# A nanobody against a viral helix-turn-helix protein

The starting design is a 125-residue nanobody that sits with all three CDR loops against a helix-turn-helix DNA-binding protein from a viral metagenome. All structures and binding changes here are computed, and none has been checked by experiment.

Target sequence: MRTVQNDRKIKLIEKRLKRIEEMIDLLPTVTSFDLKQLELIDKKILNVLHVKGTDGATTTEIADNLGYEDPEGSGRVTVYRRLKRIERVTSRAKGLPFVITESRRWFLNFDDYDFRIKDDVLEKIE

Starting nanobody: QVQLVESGGGSVQAGGSLRLSCAASGTLSDFTLIGWFRQAPGKEREGVAALNTVTDRTYYADSVKGRFTVSLDNAKNTVYLQMNSLKPEDTALYYCAAIHFVPRNILDAEGFKYWGQGTQVTVSA

In silico complex, binder last:
């Protein structure tokens, strides 16, 4: 009586274990995140957020600072897509994202990282 | 200390061409806007051309449209101003300037933070 339902549960558990094993295998490859893994546009977005500090910025404000002609439209959408990518990639790589959103404003994650700036350029994230 | 250094100025006759170069101690594509400005004796500094490294847009003053071309060569870390069909009124000290964020007025000198020392262009009639 236990065999058919237990076989299905075991198969599900095995699938979850395989996903966990795959995640564990990725840990050594992402323990030291390199800024070269970010595209240039991503680094410029992070630099805008660094200048904004704890005030943060909306996607419109970031797009305007980068010179998009339509910062309320396509510029904002482009910046949003880059920020979501940064959030996802850095969460997977470092466990915690480099960027945080709150009430439609985006911020650098100053609580978990030290963002080092030289000559208005982000050099290092530790 | 980002430093910008212009070169390529000189004297030419009207109708001639010159190419100005601007090199930087840091990576030029880290700036968002790179521009060329000029100042003739007794006049205010005016914007000539600019390039946005994020959007690849170029901007020109009306007085130089069709004659001047701004470009960036990332491999050589150099921004250029190609000046064709030069006129005596193009005579000025030419500056390279840059900033990490786009100012409200693209060709407004007050919006730029990093400046070179300038290179002289003299166009004879």
């Amino acid at each position: 009586m236990r065999t058919v339902q237990n076989d299905r549960k075991i198969k599900l558990i095995e699938k979850r274990l395989k996903r966990i094993e795959e995640m564990i295998d990725l840990l050594p490859t992402v323990t030291s995140f390199d800024l070269k893994q970010l595209e240039l546009i991503d680094k410029k977005i992070l630099n805008v957020l660094h200048v904004k500090g704890t005030d943060g910025a909306t996607t419109t404000e970031i797009a305007d600072n980068l010179g998009y002609e339509d910062p309320e439209g396509s510029g904002r959408v482009t910046v949003y897509r880059r920020l979501k990518r940064i959030e996802r990639v850095t969460s997977r790589a470092k466990g915690l994202p480099f960027v945080i959103t709150e009430s439609r404003r985006w911020f650098l994650n100053f609580d978990d990282y030290d963002f080092r700036i030289k000559d208005d350029v982000l050099e290092k994230i530790e | 200390q980002v430093q910008l250094v212009e070169s390529g100025g000189g004297s030419v006759q009207a109708g001639g061409s010159l190419r100005l170069s601007c090199a930087a101690s840091g990576t030029l594509s880290d700036f968002t806007l790179i521009g060329w400005f000029r100042q003739a004796p007794g006049k205010e500094r005016e914007g000539v051309a600019a390039l946005n490294t994020v959007t690849d847009r170029t901007y020109y003053a009306d007085s130089v449209k069709g004659r001047f071309t701004v470009s960036l060569d990332n491999a050589k870390n150099t921004v250029y101003l190609q000046m064709n069909s030069l006129k005596p009124e193009d005579t000025a000290l030419y500056y390279c300037a840059a900033i990490h964020f786009v100012p409200r007025n693209i060709l407004d000198a007050e919006g730029f933070k990093y400046w070179g020392q300038g290179t002289q262009v003299t166009v004879s009639a």

Residues are numbered sequentially along each chain, not by an antibody scheme. The CDR1 backbone and Thr53 of CDR2 hydrogen-bond to the target's helical Lys44. CDR2 also meets target Leu66 and the loop bearing Tyr68 and Glu69. CDR3 covers target Asn47, Val48 and Val51, pairs backbones with Asn65, and reaches Asp119 through Val121.

Step 1. The mutations are D30L, T32P, T55I and F112Y. Asp30 bonds through its backbone to target Lys44, Thr32 rests on target Leu66, Thr55 rests on target Tyr68, and Phe112 has no stable contact. Incorporating all four is predicted to boost affinity, and they are kept. Leu30 packs against target Leu40, Lys43 and Glu123, Pro32 stays on Leu66, Ile55 spans Tyr68 and Glu69, and Tyr112 stays clear. Added nonpolar contact may explain the gain, though no mutation can be credited alone.

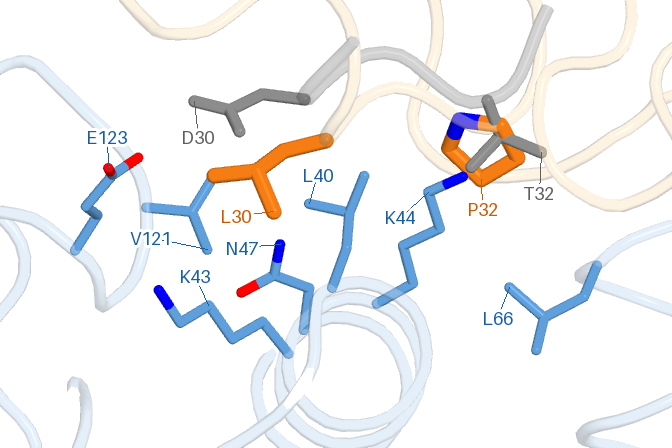
D30L and T32P near target Leu40, Lys43, Lys44 and Leu66, with old side chains gray, new ones orange and target residues blue. Throughout, dashed lines are the polar contacts of just the one model drawn; the discussion ignores those that don't recur across predictions.

Step 2. T27I, L30V, R57F and F101W come together. Thr27 hydrogen-bonds to target Glu123, Leu30 covers target Leu40 and Lys43, Arg57 forms a salt bridge with target Glu69, and Phe101 lies against target Val48, Val51, Lys52 and Asn65. The variant is predicted to bind less strongly than the best design so far and is dropped. It has no reliable modelled position, perhaps because two polar partners are removed while position 101 grows bulkier.

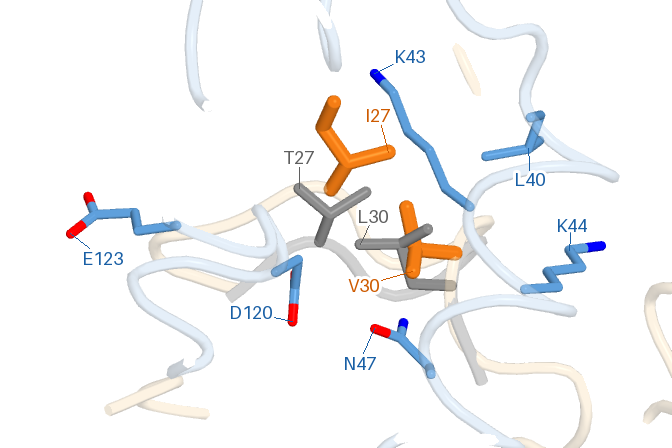
L30V and T27I near target Leu40, Lys43 and Glu123.

Step 3. T27R, L30E, R57E and F101S replace the same residues, with the same contacts at stake. In our computational screen, this set is predicted to weaken binding greatly, and it is discarded. No trustworthy pose emerges. Glu57 could repel target Glu69, while Glu30 and Ser101 would offer little to nonpolar patches.

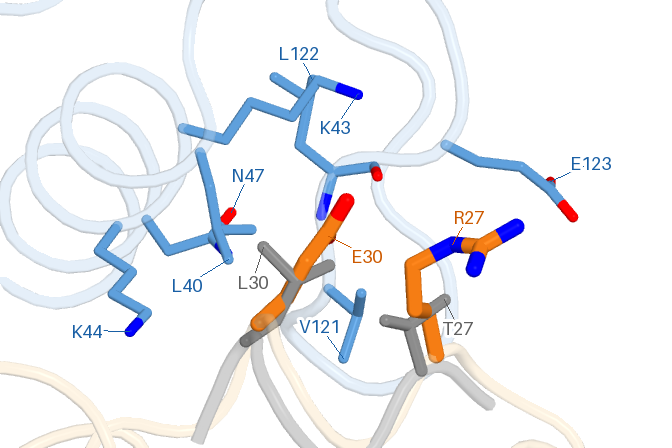
L30E and T27R near target Leu40, Lys43 and Glu123.

Step 4. F101V alone replaces the CDR3 ring that lies against target Val48, Val51, Lys52 and Asn65. The variant is predicted to leave this binder far better able to bind the target, and it becomes the best design so far. Val101 touches only target Val51 and Asn65. Since the gain comes with less contact, a compact nonpolar side chain may simply let the loop seat better.

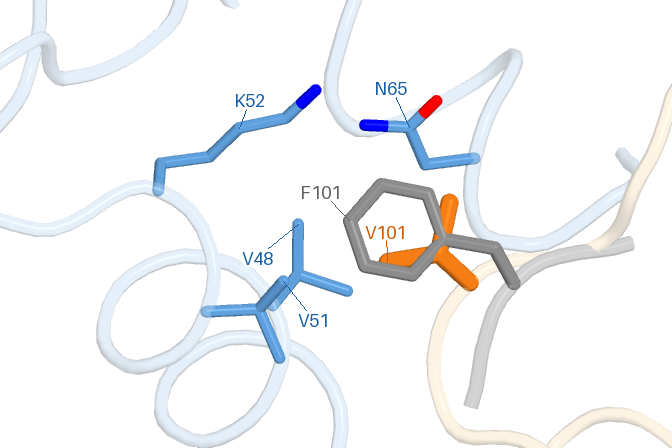
F101V beside target Val48, Val51, Lys52 and Asn65.

Step 5. R104K changes a CDR3 arginine with no lasting target contact. Incorporating it is expected to leave affinity about the same, and it is not kept. Lys104 also finds no steady partner, and it preserves the charge.

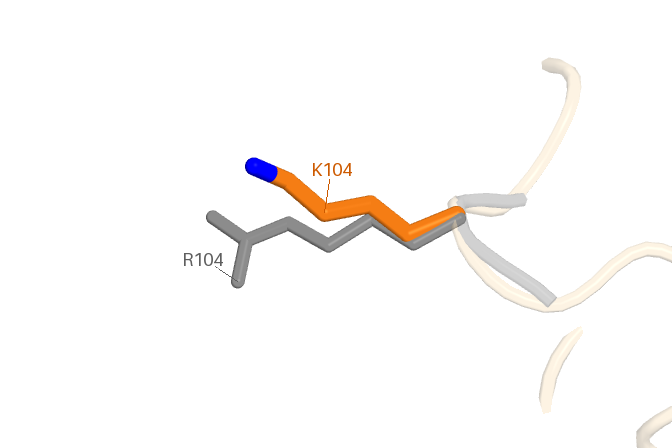
R104K, with no target residue near enough to draw.

Step 6. V101F and Y114T change Val101, which sits on target Val51 and Asn65, and Tyr114, which grazes target Asp120. The variant is computed to bind much less strongly and is set aside. Phe101 reaches only target Asn65, Thr114 still just grazes Asp120, and the binder's Ile55 loses target Glu69. Step 4 suggests that the returning ring bears much of the blame, although Thr114 may contribute.

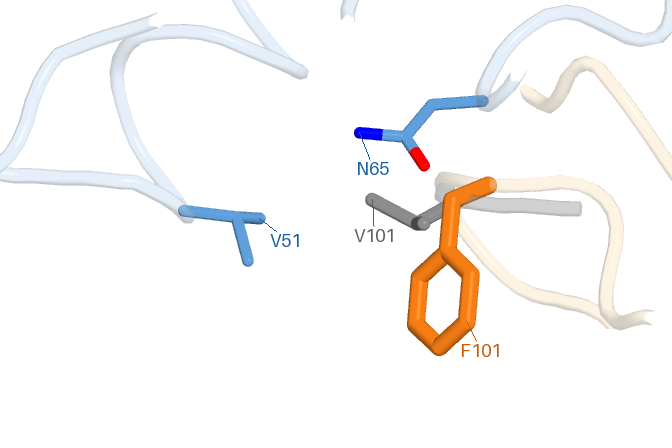
V101F beside target Val51 and Asn65.

Step 7. I34L and R104K alter two residues that make no stable contact with the target. The pair is predicted to leave binding essentially unchanged and is not adopted. Leu34 stays out of the interface, while Lys104 now forms a salt bridge with target Asp64. That bridge was absent in step 5, so it may be too fleeting to matter.

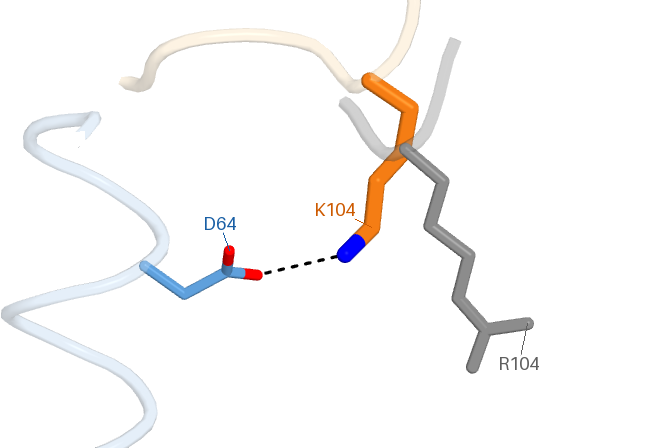
R104K beside target Asp64.

Step 8. The mutations are L30G and V102F. Leu30 packs against target Leu40 and Lys43, and Val102 pairs backbones with target Asn65 while nestling against Leu66 and Gly67. The variant is expected to leave this binder far less able to bind, and it is dropped. Its placement is uncertain. Glycine removes the side-chain packing at 30, and a ring at 102 could crowd the backbone pairing.

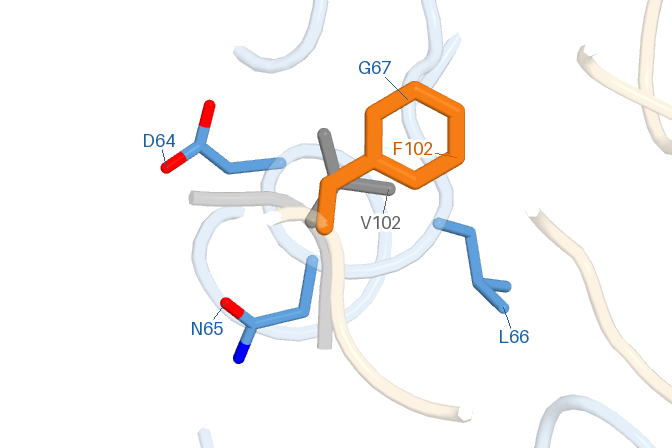
V102F beside target Asp64, Asn65, Leu66 and Gly67.

Step 9. F31H and H100R replace Phe31, which brushes target Asp120, and His100, which lies against target Asn47 and Asp120 and bonds to the latter's backbone. Incorporating both is predicted to reduce affinity sharply, so neither is kept. The complex cannot be modelled with confidence. Arginine might seem suited to a nearby aspartate, but it may be too long to reproduce the histidine's fit.

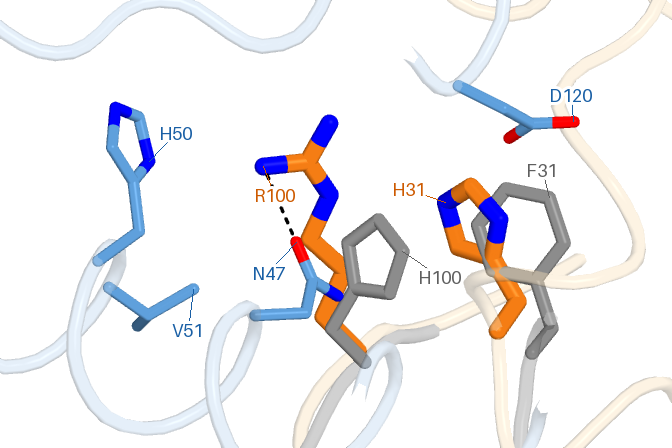
H100R and F31H near target Asn47, His50, Val51 and Asp120.

Step 10. I34L and Y114H change Ile34, which has no steady target contact, and Tyr114, which only skims target Asp120. The variant is predicted to bind more strongly, and both mutations are carried forward. His114 packs against Asp120 and hydrogen-bonds to it. The binder's Val2 and Ser25 gain hydrogen bonds to target Asp120 and Asp119 respectively, and its Phe31 settles on target Val121. Leu34 remains out of contact and brought no evident gain in step 7, so the likelier cause is the smaller histidine fitting this acidic loop.

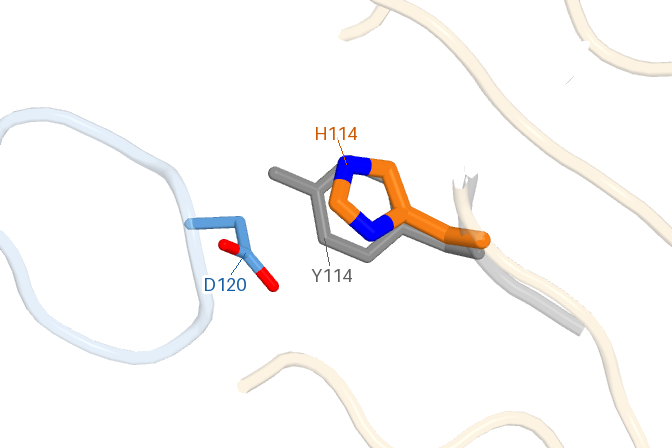
Y114H beside target Asp120.

Step 11. L30V and F31M alter neighbours in CDR1. Leu30 now covers target Leu40, Lys43 and Val121, and Phe31 covers target Asp120 and Val121. Our screen predicts much weaker binding, and the pair is discarded. Val30 retains only target Lys43, Met31 just brushes Lys44 and Val121, and the binder's His114 loses its bond to Asp120. The reach of leucine and the flat ring of phenylalanine may together brace this part of the interface.

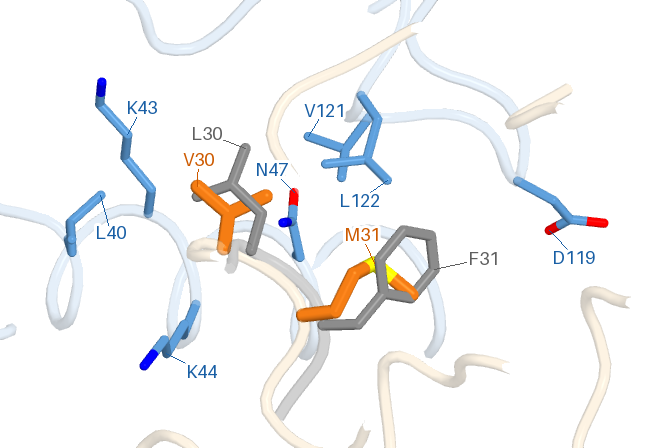
L30V and F31M near target Leu40, Lys43, Lys44 and Val121.

Step 12. G26M, T27I, N52M and R57Q come together. Gly26 and Thr27 lightly touch target Asp119 and Val121 respectively, Asn52 bonds to the backbone of target Leu66, and Arg57 pairs with target Glu69. The variant is predicted to leave the binder much less able to bind and is not kept. It yields no dependable pose. Methionine cannot supply the asparagine's hydrogen bond and glutamine lacks the arginine's charge, either of which could matter.

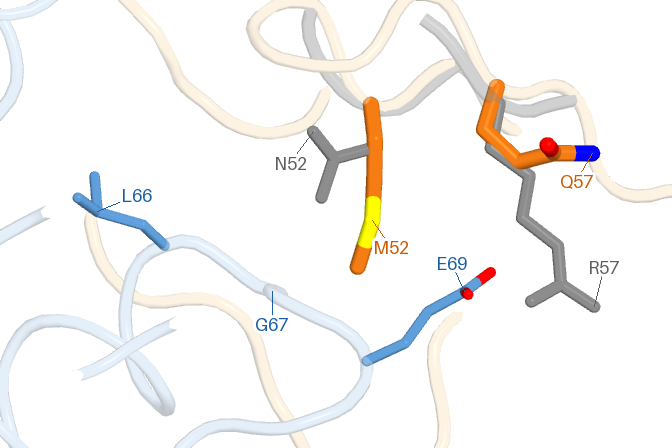
N52M and R57Q near target Leu66, Gly67 and Glu69, with the variant laid onto the earlier design's pose.

Step 13. T53W replaces a CDR2 threonine that hydrogen-bonds to target Lys44 through both backbone and side chain. Incorporating it is expected to reduce affinity greatly, and Thr53 stays. The nanobody can no longer be placed reliably. Tryptophan lacks the hydroxyl and is probably too bulky to sit against this helix.

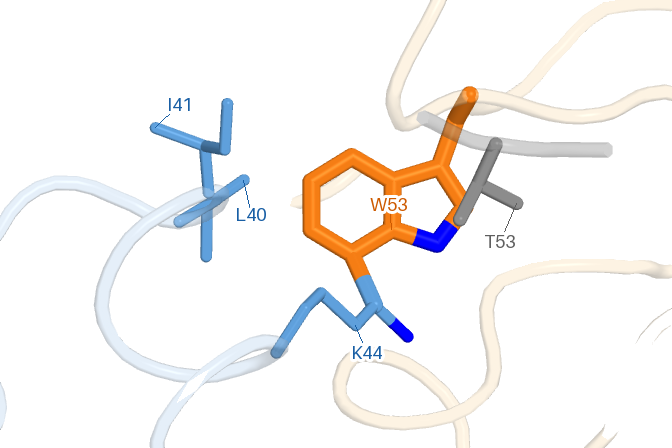
T53W beside target Leu40, Ile41 and Lys44.

Step 14. T27K changes a CDR1 threonine in marginal contact with target Val121. The variant is predicted to bind less strongly and is dropped. Lys27 forms no stable contact, even with target Glu123 nearby. So small a change in contacts does not explain the loss.

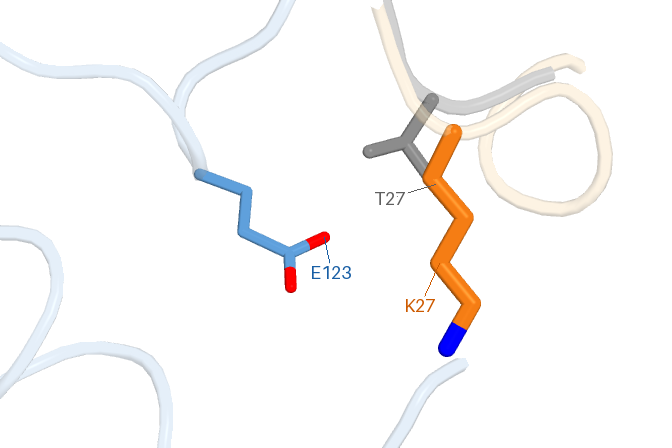
T27K near target Glu123.

Step 15. G26Y adds a ring where the binder's glycine just reaches target Asp119. In our screen it is predicted to weaken binding, and it is not adopted. Tyr26 hydrogen-bonds to target Asn47 and packs against Val121, but the binder's Ser25, Leu30 and His100 lose target Asp119, Val121 and Val51 respectively. The ring seems to make its contacts by displacing others.

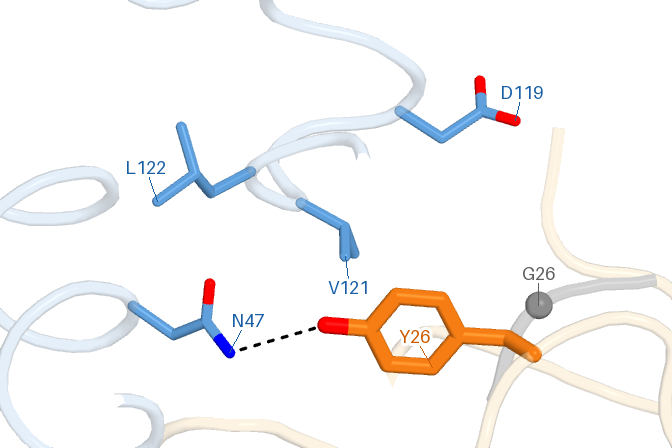
G26Y among target Asn47, Asp119 and Val121.

Step 16. The mutations are F31L, V54Y, V102L and H114Y. Phe31 rests on target Asp120 and Val121, Val54 on target Leu66 and Tyr68, and Val102 along target Asn65 to Gly67, while His114 bonds to target Asp120. The variant is expected to leave this binder far less able to bind, and it is discarded. No convincing pose is found. Larger side chains at 54, 102 and 114 may overfill close-fitting sites, but their effects cannot be separated.

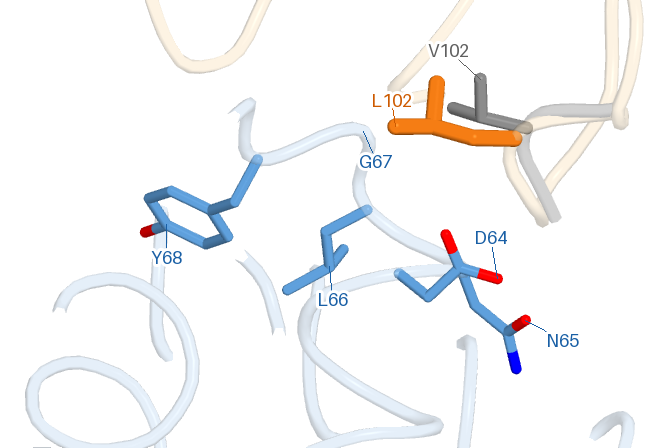
V102L near target Asn65, Leu66 and Gly67, with the variant laid onto the earlier design's pose.

Step 17. L30Q, I55T, H100Y and V102T come together. Leu30 covers target Leu40, Lys43 and Val121, and Ile55 rests on target Tyr68. His100 touches target Asn47, Val51 and the Asp120 backbone, and Val102 runs along target Asn65 to Gly67. Incorporating the set is predicted to reduce affinity sharply, and it is dropped. Its position on the target is unresolved, plausibly because three nonpolar side chains turn polar while position 100 grows.

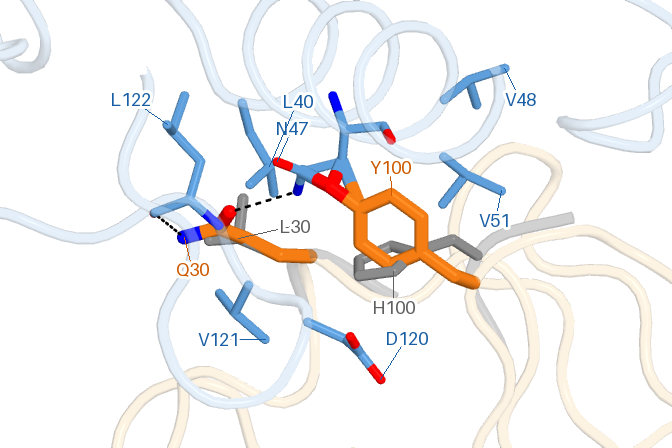
H100Y and L30Q near target Leu40, Asn47, Val51, Asp120 and Val121.

The best design overall comes from step 10 and carries D30L, T32P, I34L, T55I, F101V, F112Y and Y114H. It has a confidently modelled interface and is predicted to bind far better than the starting design.

Final nanobody: QVQLVESGGGSVQAGGSLRLSCAASGTLSLFPLLGWFRQAPGKEREGVAALNTVIDRTYYADSVKGRFTVSLDNAKNTVYLQMNSLKPEDTALYYCAAIHVVPRNILDAEGYKHWGQGTQVTVSA

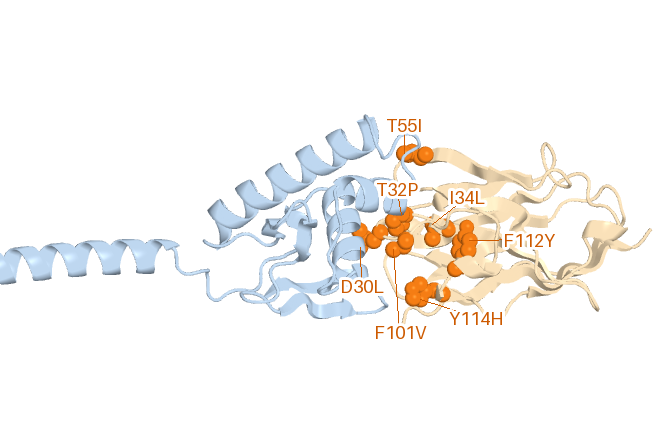
The final complex, with the target pale blue, the binder pale orange and side chains that differ from the start as orange spheres.

The predictions favor a binder that combines close nonpolar packing with a few well-placed polar groups. The clearest single-position preferences are a compact valine at binder position 101, against target Val51 and Asn65, and a small hydroxyl-bearing threonine at 53, facing target Lys44. Around the target's Asp119 to Val121, the predictions favor the hydrogen bonds of Ser25, His100 and His114 and the ring of Phe31, with Leu30 reaching across to target Leu40 and Lys43. Along target Asn65 to Glu69, they favor nonpolar Pro32, Val54, Ile55 and Val102, a hydrogen-bonding Asn52 and a positive Arg57. Most of these latter preferences rest on contacts and grouped mutations, so they are less certain.

The predictions argue against large rings at binder positions 26, 53 and 101, lysine at 27 and, more tentatively, added bulk at 100 and 102 or a shorter or polar residue at 30. They show little to gain from conservative swaps at 34 or 104, and they favor a new contact only where existing ones survive.